Mutations in a nanobody designed against a DUF7674 protein

The starting design was a 117-residue nanobody, modelled against a largely helical surface of a DUF7674 domain-containing protein from Rhodobacterales. Every structure and every change in binding described here was computed, not measured.

Target sequence: MTVLKLYASFRASFAELADATDELHGEAIRAEADPLVYLWFEDLASVLNARMGISDFEAQISRVLTFIDGHWGAGSAEVRACIDTSFVENLFWQVPPHRAEPTWRIMPPRLQNLYIDFHGKPPNLP

Starting nanobody: QWQLVESGGGLVQAGGSLRLSCTASGFDIDEYHVGWYRQTAGNEREWVAFIMGRTLTLYADSVKGRFTISRDNAKNTVYLQMNSLKPEDTAVYYCAAVDKQTRRFSWGQGTPVTVSS

The two are predicted to dock like this:
């Protein structure tokens, strides 16, 4: 299982989010293990950060986090590194505490642990 | 103003080795994703090797096992050790840095590598 397979699977499951992320990312993904795929997942985190705390997106964010957690469990070291370093590390960047709290509360415990392992603490919450 | 400066390119025989360097000035390279692209005449730049975050190294399939990327934070420098060089490795090699906060790419000027058969 490769990062390109994670990318392709995500796009198939979350077409609207993939389109939004493509607009932010701006560059084409061409080859297996392409570093642009890792940057794409950083940009996906940025799209989610902008949607946190907005009620219309809460179910969407929950489904994404569940999907990502599932791929961690089944993933190779490459996929786990992408999820950890490119996606989870960048969640909650510049998200106000009141908007971050609903997402943090429903975040799968494994992904919470990855976040805390890197940042040393949860995001700022009310 | 920050910049990336490549060095170490040149002419080498097939089977030989070369080490490219990329030194950053004006910023701390440890805060960036850094790596190497290359370009042959008439083609788009293609990625070669990258360091993502602290420990994740990535290699294009065409260079796996032959090239090694490394970083020396004390010298603010990224290296590309190229072994077992082939004529198809002939290209201009570009250092690239990606700002972890803005996602913007910055490029060096390029260093030519020619591998003769």
């Amino acid at each position: 299982m490769t990062v390109l397979k994670l990318y392709a699977s995500f796009r198939a499951s979350f077409a609207e989010l993939a389109d939004a992320t493509d607009e932010l990312h701006g560059e084409a993904i061409r080859a297996e293990a392409d570093p642009l795929v890792y940057l794409w997942f950083e940009d996906l985190a940025s799209v989610l950060n902008a949607r946190m705390g907005i009620s219309d997106f809460e179910a969407q964010i929950s489904r994404v986090l569940t999907f990502i957690d599932g791929h961690w469990g089944a993933g190779s070291a490459e996929v786990r590194a992408c999820i950890d370093t490119s996606f989870v590390e960048n969640l909650f960047w510049q998200v106000p505490p009141h908007r971050a709290e609903p997402t943090w509360r429903i975040m799968p415990p494994r992904l919470q642990n990855l976040y805390i392992d890197f940042h040393g603490k949860p995001p700022n919450l009310p | 103003q920050w910049q990336l400066v490549e060095s170490g390119g040149g002419l080498v025989q097939a089977g030989g080795s070369l080490r490219l360097s990329c030194t950053a000035s004006g910023f701390d390279i440890d805060e960036y994703h850094v790596g190497w692209y290359r370009q042959t005449a008439g083609n788009e730049r293609e990625w070669v090797a990258f360091i993502m975050g602290r420990t994740l190294t990535l290699y294009a399939d065409s260079v796996k096992g032959r090239f090694t990327i490394s970083r020396d934070n004390a010298k603010n420098t990224v290296y590309l050790q190229m072994n077992s060089l082939k004529p198809e490795d002939t290209a201009v090699y570009y250092c690239a840095a990606v700002d972890k906060q803005t996602r913007r790419f910055s490029w060096g000027q390029g260093t030519p590598v020619t591998v003769s058969s």

Numbering runs sequentially along each chain, with no antibody scheme. The nanobody's framework W47 and CDR2 residues F50, M52, L56 and L58 covered a patch around target P35, Y38 and L39. From CDR3, V98 and F105 also met target L39, while Q101 reached target W93. Beside this hydrophobic patch, binder H33 in CDR1 hydrogen-bonded to target E42, and binder R103 paired with target E42 and D43. Framework E44 formed a salt bridge with target R30. This design was the initial reference, the running best from which each variant was made and against which it was judged.

The first variant, R54->S/L56->I/L58->Y, altered CDR2, where R54 had grazed target F118, L56 had rested on target Y38 and A81, and L58 on target P35 and Y38. It was predicted to leave the nanobody far less able to bind. No reliable pose emerged, so there were no new contacts to interpret, and the mutations were dropped.

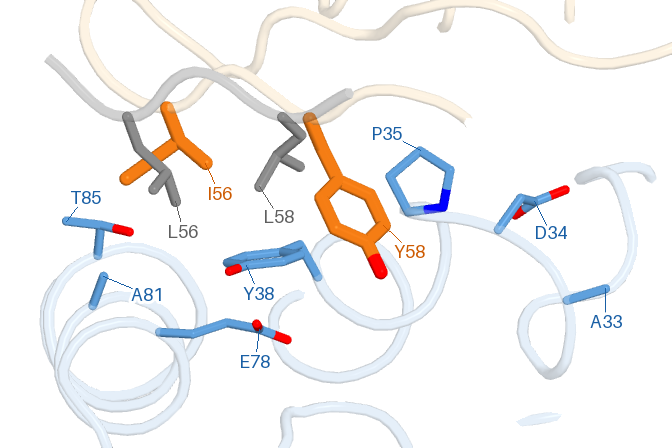
Binder L58->Y and L56->I near target P35, Y38 and A81, with old side chains in gray, new ones in orange and target residues in blue. Dashes in these pictures mark polar contacts in a single prediction; a bond that most other predictions lack is treated as absent in the text.

In F50->I/R54->V/Q101->V, the old residues had touched target P35, F118 (faintly) and W93, respectively. The result was computed to be a looser binder than the reference and was set aside. Its placement on the target was uncertain. Aromatic rings stack well against proline, so losing binder F50 may have mattered, but that mutation was not tested alone.

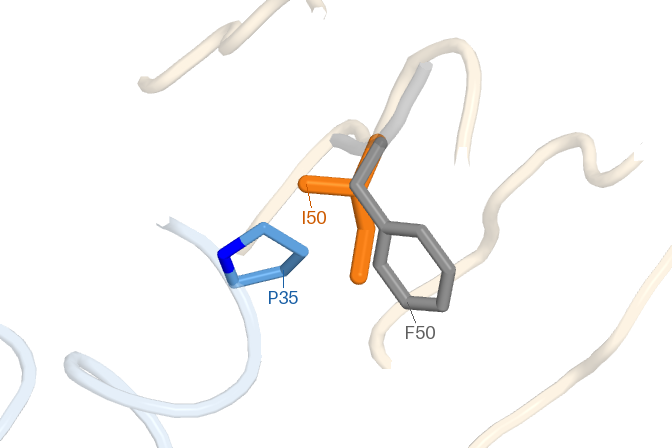
Binder F50->I beside target P35.

L58->V/R103->Y shortened the leucine lying on target P35 and Y38 and replaced the arginine paired with target E42 and D43. With these mutations in place, the modelled nanobody bound far more loosely, and the reference stood. There was no dependable pose; reduced packing and the loss of a positive charge were both plausible causes.

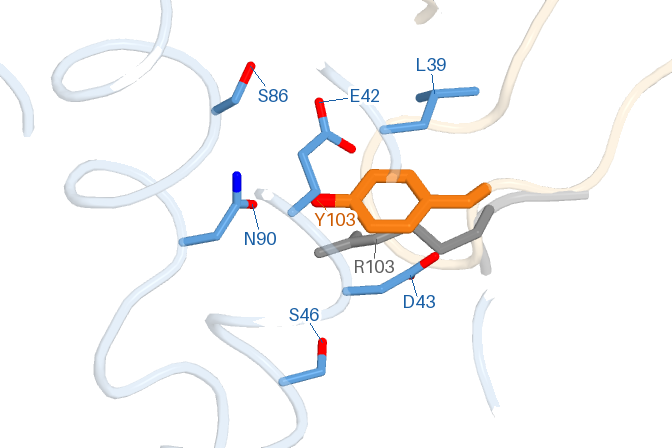
Binder R103->Y, laid onto the earlier design's pose, near target L39, E42 and D43.

H33->N changed the CDR1 histidine that lay against target L39 and E42 and hydrogen-bonded to the latter. After this mutation, the nanobody was expected to bind about as before. Asparagine kept the hydrogen bond and the L39 contact, although binder L56 lost target A81 and binder F105 lost target L36. An amide could apparently stand in for the ring as a donor. With no clear gain, histidine stayed.

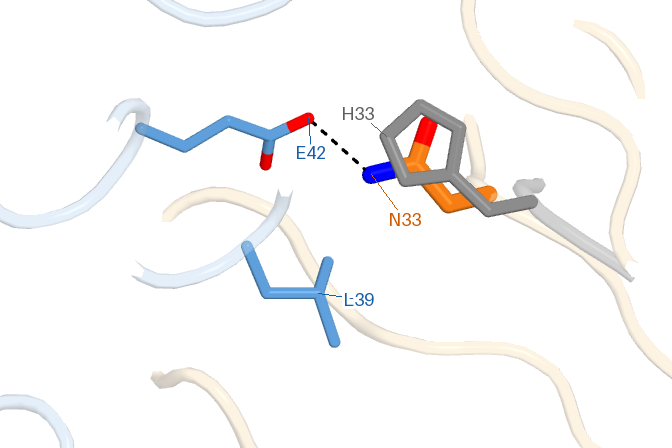
Binder H33->N with target L39 and E42.

F50->W/M52->F/R103->H changed the ring on target P35, the methionine on target Y38 and L39, and the arginine at the target's acidic pair. This variant was predicted to be better able to bind, and it became the reference. Binder W50 stayed on target P35, while F52 spanned target P35, Y38 and L39. Binder H103 replaced the salt bridges with hydrogen bonds to target E42 and D43 and also leaned on target L39. Elsewhere, binder L56 traded target A81 for T85, and binder W47 lost target D34. Fuller coverage of the hydrophobic patch, with both acids still engaged, may have explained the gain, though no single mutation could be credited.

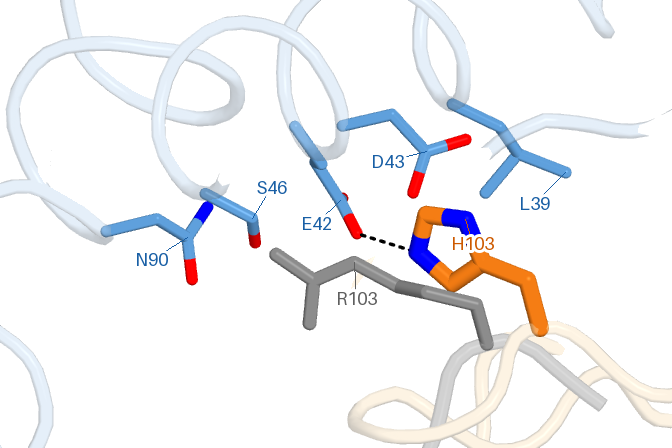
Binder R103->H near target L39, E42 and D43.

L56->W/L58->D replaced the two leucines flanking target Y38, which also touched target T85 and P35, respectively. The resulting design was computed to bind far more loosely than the reference and was discarded. It could not be placed with confidence. A bulky indole might have crowded the site, and a carboxylate would be costly to bury against proline and tyrosine.

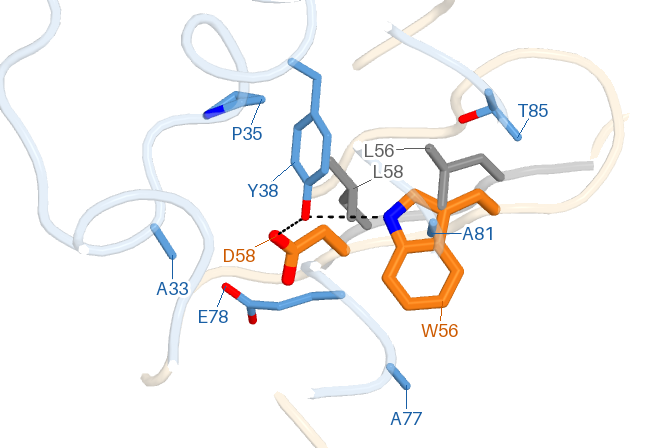
Binder L56->W and L58->D near target P35, Y38 and T85.

K100->V changed a CDR3 lysine that only brushed target E42. With valine in place, predicted binding was about the same, and the mutation was not kept. Valine made equally marginal contact, suggesting that the lysine's charge had contributed little despite the nearby acid.

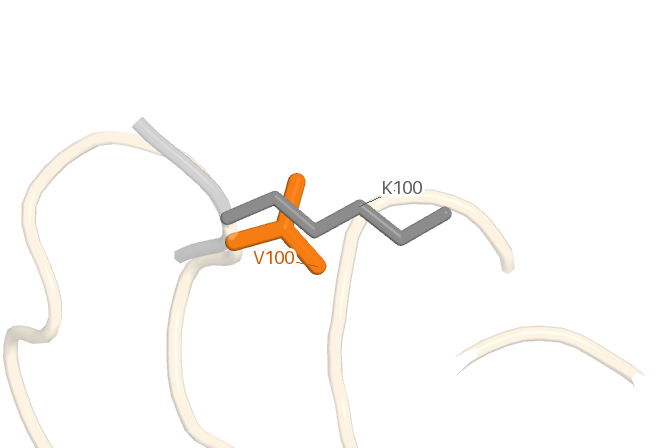
Binder K100->V, with no target residue close enough to be drawn.

L58->W enlarged the side chain resting on target P35 and Y38. After this mutation, the nanobody was expected to bind far more loosely, so leucine remained. No convincing pose was found. Tryptophan is also hydrophobic, so size or shape was the likely problem, a reading consistent with the earlier losses that included tyrosine, valine or aspartate here.

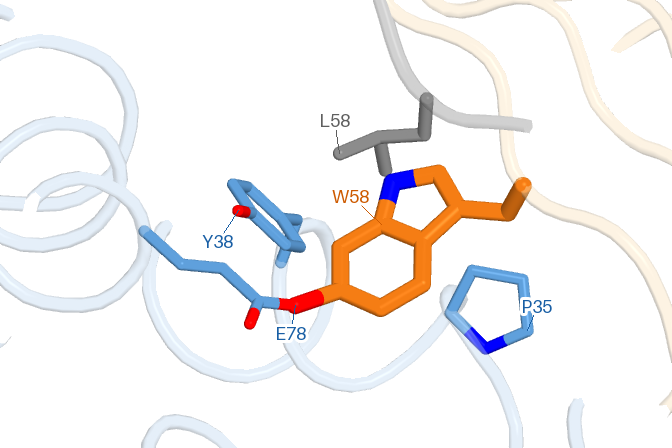
Binder L58->W near target P35, Y38 and E78.

W50->F returned the tryptophan on target P35 to the original phenylalanine. This was predicted to leave the nanobody better able to bind, and the variant became the reference. The smaller ring still met target P35, and binder W47 regained target D34, so phenylalanine probably fitted its surroundings more comfortably. The earlier gain therefore seemed to have come from M52->F, R103->H or both, in spite of the tryptophan.

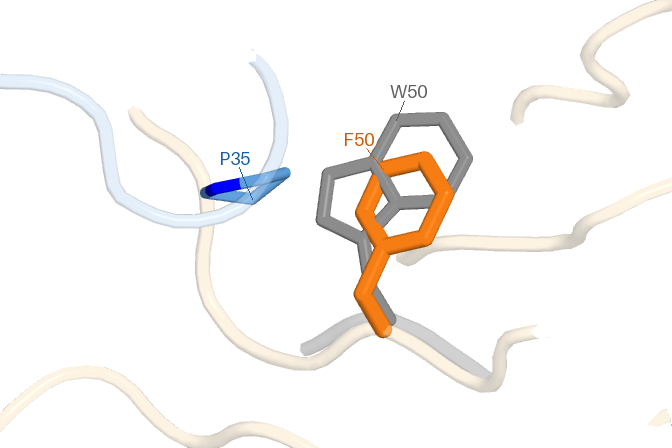
Binder W50->F beside target P35.

H33->Y/Q101->E/H103->K changed the histidine bonded to target E42, the glutamine on target W93, and the histidine engaging target L39, E42 and D43. The product was a far looser binder by prediction and was not carried forward. Without a trustworthy pose the cause stayed open, although replacing both histidines could have disrupted the hydrogen bonds to the target's acids, even with a positive lysine on offer.

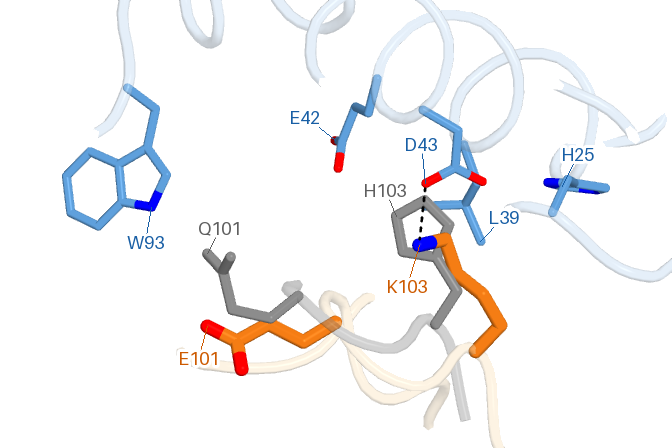
Binder H103->K and Q101->E near target L39, E42, D43 and W93.

L56->I exchanged the leucine on target Y38 and T85 for its isomer. Once this change was made, the modelled nanobody bound far more loosely, and leucine was retained. Isoleucine kept both contacts and added target A81, so the contacts did not explain the loss. Branching closer to the backbone may have suited the CDR2 loop poorly.

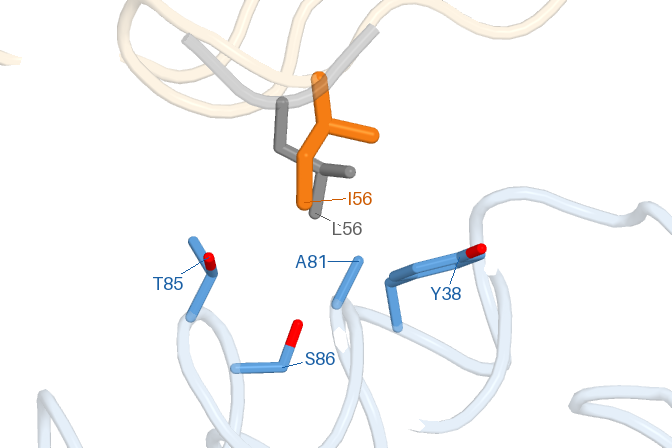
Binder L56->I near target Y38, A81 and T85.

F105->G removed the CDR3 ring that lay across target L36 and L39. Afterwards, binding was expected to be far weaker, and the reference was unchanged. Glycine made no lasting contact, and a new one between binder W47 and target A33 did not compensate. The mutation probably uncovered the target's two leucines and may also have made the loop more flexible.

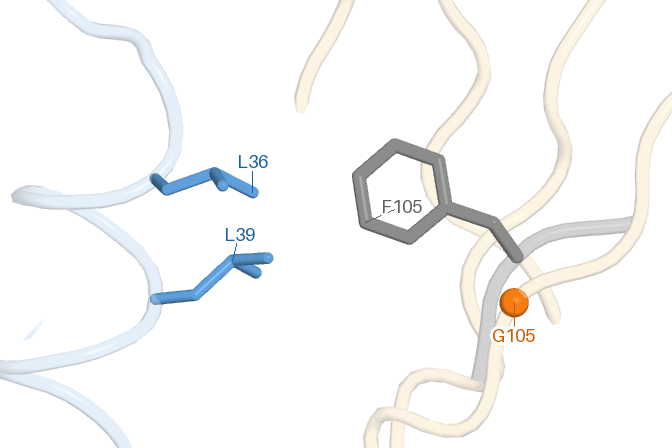
Binder F105->G with target L36 and L39.

V34->F/Q101->E changed a CDR1 valine that had no persistent target contact, along with the glutamine on target W93. The variant was predicted to be better able to bind and became the reference. Binder F34 likewise made no stable contact, and E101 only skimmed target H25 and W93, leaving the gain unexplained by their contacts. An indirect effect on loop shape was possible, but neither mutation was tested alone.

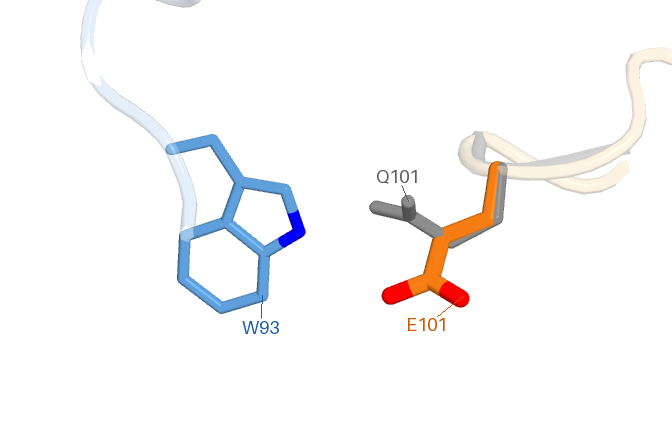
Binder Q101->E beside target W93.

F50->W/F52->H/T102->E altered the ring on target P35, the ring spanning target P35, Y38 and L39, and a threonine that made a backbone hydrogen bond to target H25. This combination was computed to bind far more loosely than the reference and was dropped. Binder W50 reached target P35 and L39. Binder H52 kept target Y38 but exchanged its other packing for hydrogen bonds to target E42 and S86. Binder H33 gained target L39, and L56 shifted from target T85 to A81, while neither E102 nor H103 held on to target H25. The new polar bonds apparently did not repay what was lost, though any of the three mutations could have contributed.

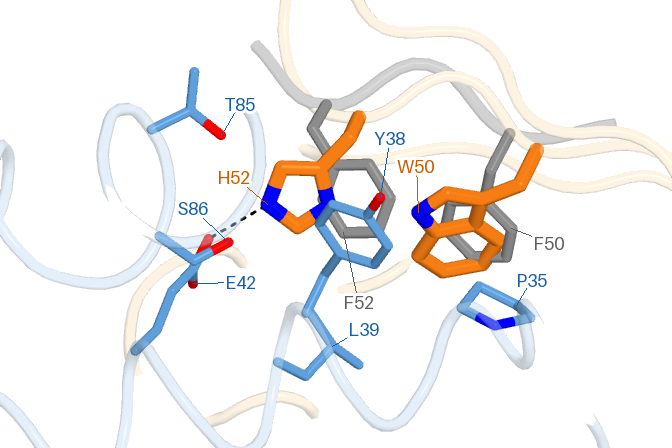
Binder F52->H and F50->W near target P35, Y38, L39, E42 and S86.

L56->I/L58->Y replaced the leucines that sat on target Y38 and T85 and on target P35 and Y38. With both mutations in place, predicted binding was far looser, and neither was kept. No reliable pose was obtained. Since L56->I alone had been costly in an earlier reference, the tyrosine's share could not be judged.

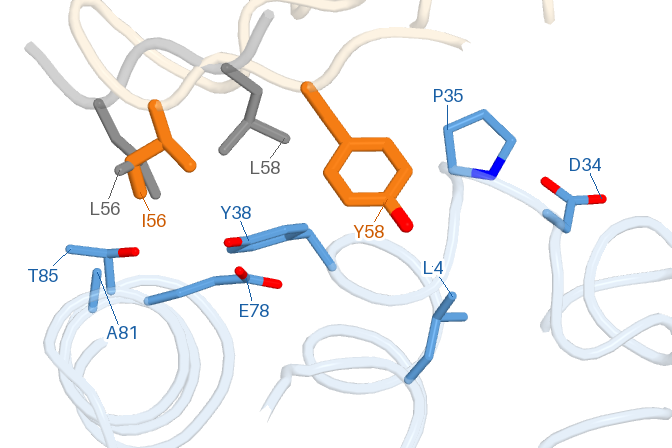
Binder L58->Y and L56->I near target P35, Y38, A81 and T85.

T102->H changed only the threonine with the backbone hydrogen bond to target H25. After this mutation, the nanobody was expected to bind more loosely, so threonine stayed. Binder H102 merely grazed target H25, and its neighbor H103 stopped packing there. Glutamate at this position had been accompanied by similar losses, suggesting that threonine helped hold the loop in the shape needed to meet target H25.

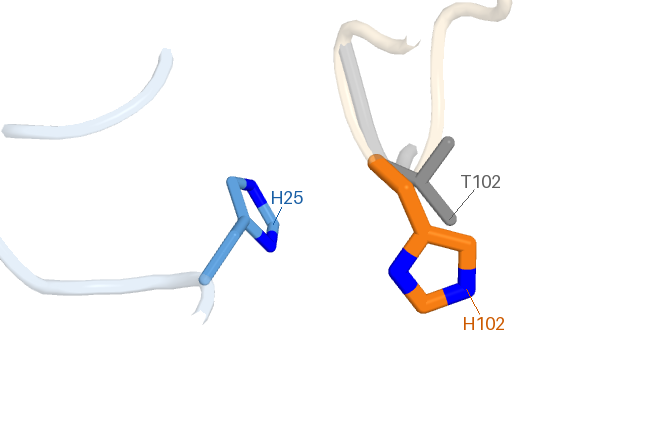
Binder T102->H beside target H25.

H33->Y/H103->K/F105->W replaced the histidine on target E42, the histidine engaging target H25, L39, E42 and D43, and the ring on target L36 and L39. The variant was predicted to be far less able to bind and was rejected. Its position on the target was unresolved. It shared H33->Y/H103->K with an earlier large loss, which cast suspicion on that pair without separating the two or clearing the tryptophan.

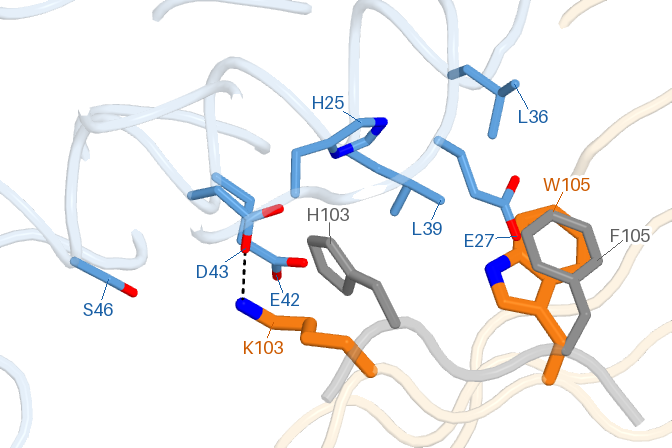
Binder H103->K and F105->W near target H25, L36, L39, E42 and D43.

The best design overall was thus the starting nanobody with V34->F/M52->F/Q101->E/R103->H. It was predicted to bind far better than the start, and its interface was modelled with confidence.

Final nanobody: QWQLVESGGGLVQAGGSLRLSCTASGFDIDEYHFGWYRQTAGNEREWVAFIFGRTLTLYADSVKGRFTISRDNAKNTVYLQMNSLKPEDTAVYYCAAVDKETHRFSWGQGTPVTVSS

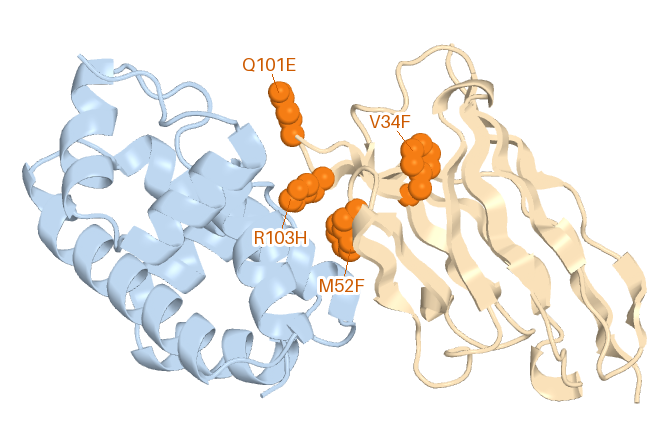
The whole final complex, with the target in pale blue, the binder in pale orange and the side chains that differ from the start as orange spheres.

Taken together, the predictions favored closely fitted hydrophobic side chains over target P35, L36, Y38 and L39. On the binder, that meant phenylalanines at 50, 52 and 105 and leucines at 56 and 58, supported by W47 and V98, which were never varied. At target E42 and D43 they favored compact hydrogen-bonding partners: histidine at binder 33, where asparagine did about as well, and histidine at 103, although its benefit was never separated from that of F52. Threonine at binder 102 appeared to preserve the backbone bond to target H25, while position 100 accepted lysine or valine, and F34 and E101 were supported only as a pair. The predictions argued against tryptophan at binder 50 or 58, isoleucine at 56, histidine at 102 and glycine at 105, and, on the weaker evidence of combined mutations, against a polar ring at 52 or tyrosine at 33 together with lysine at 103.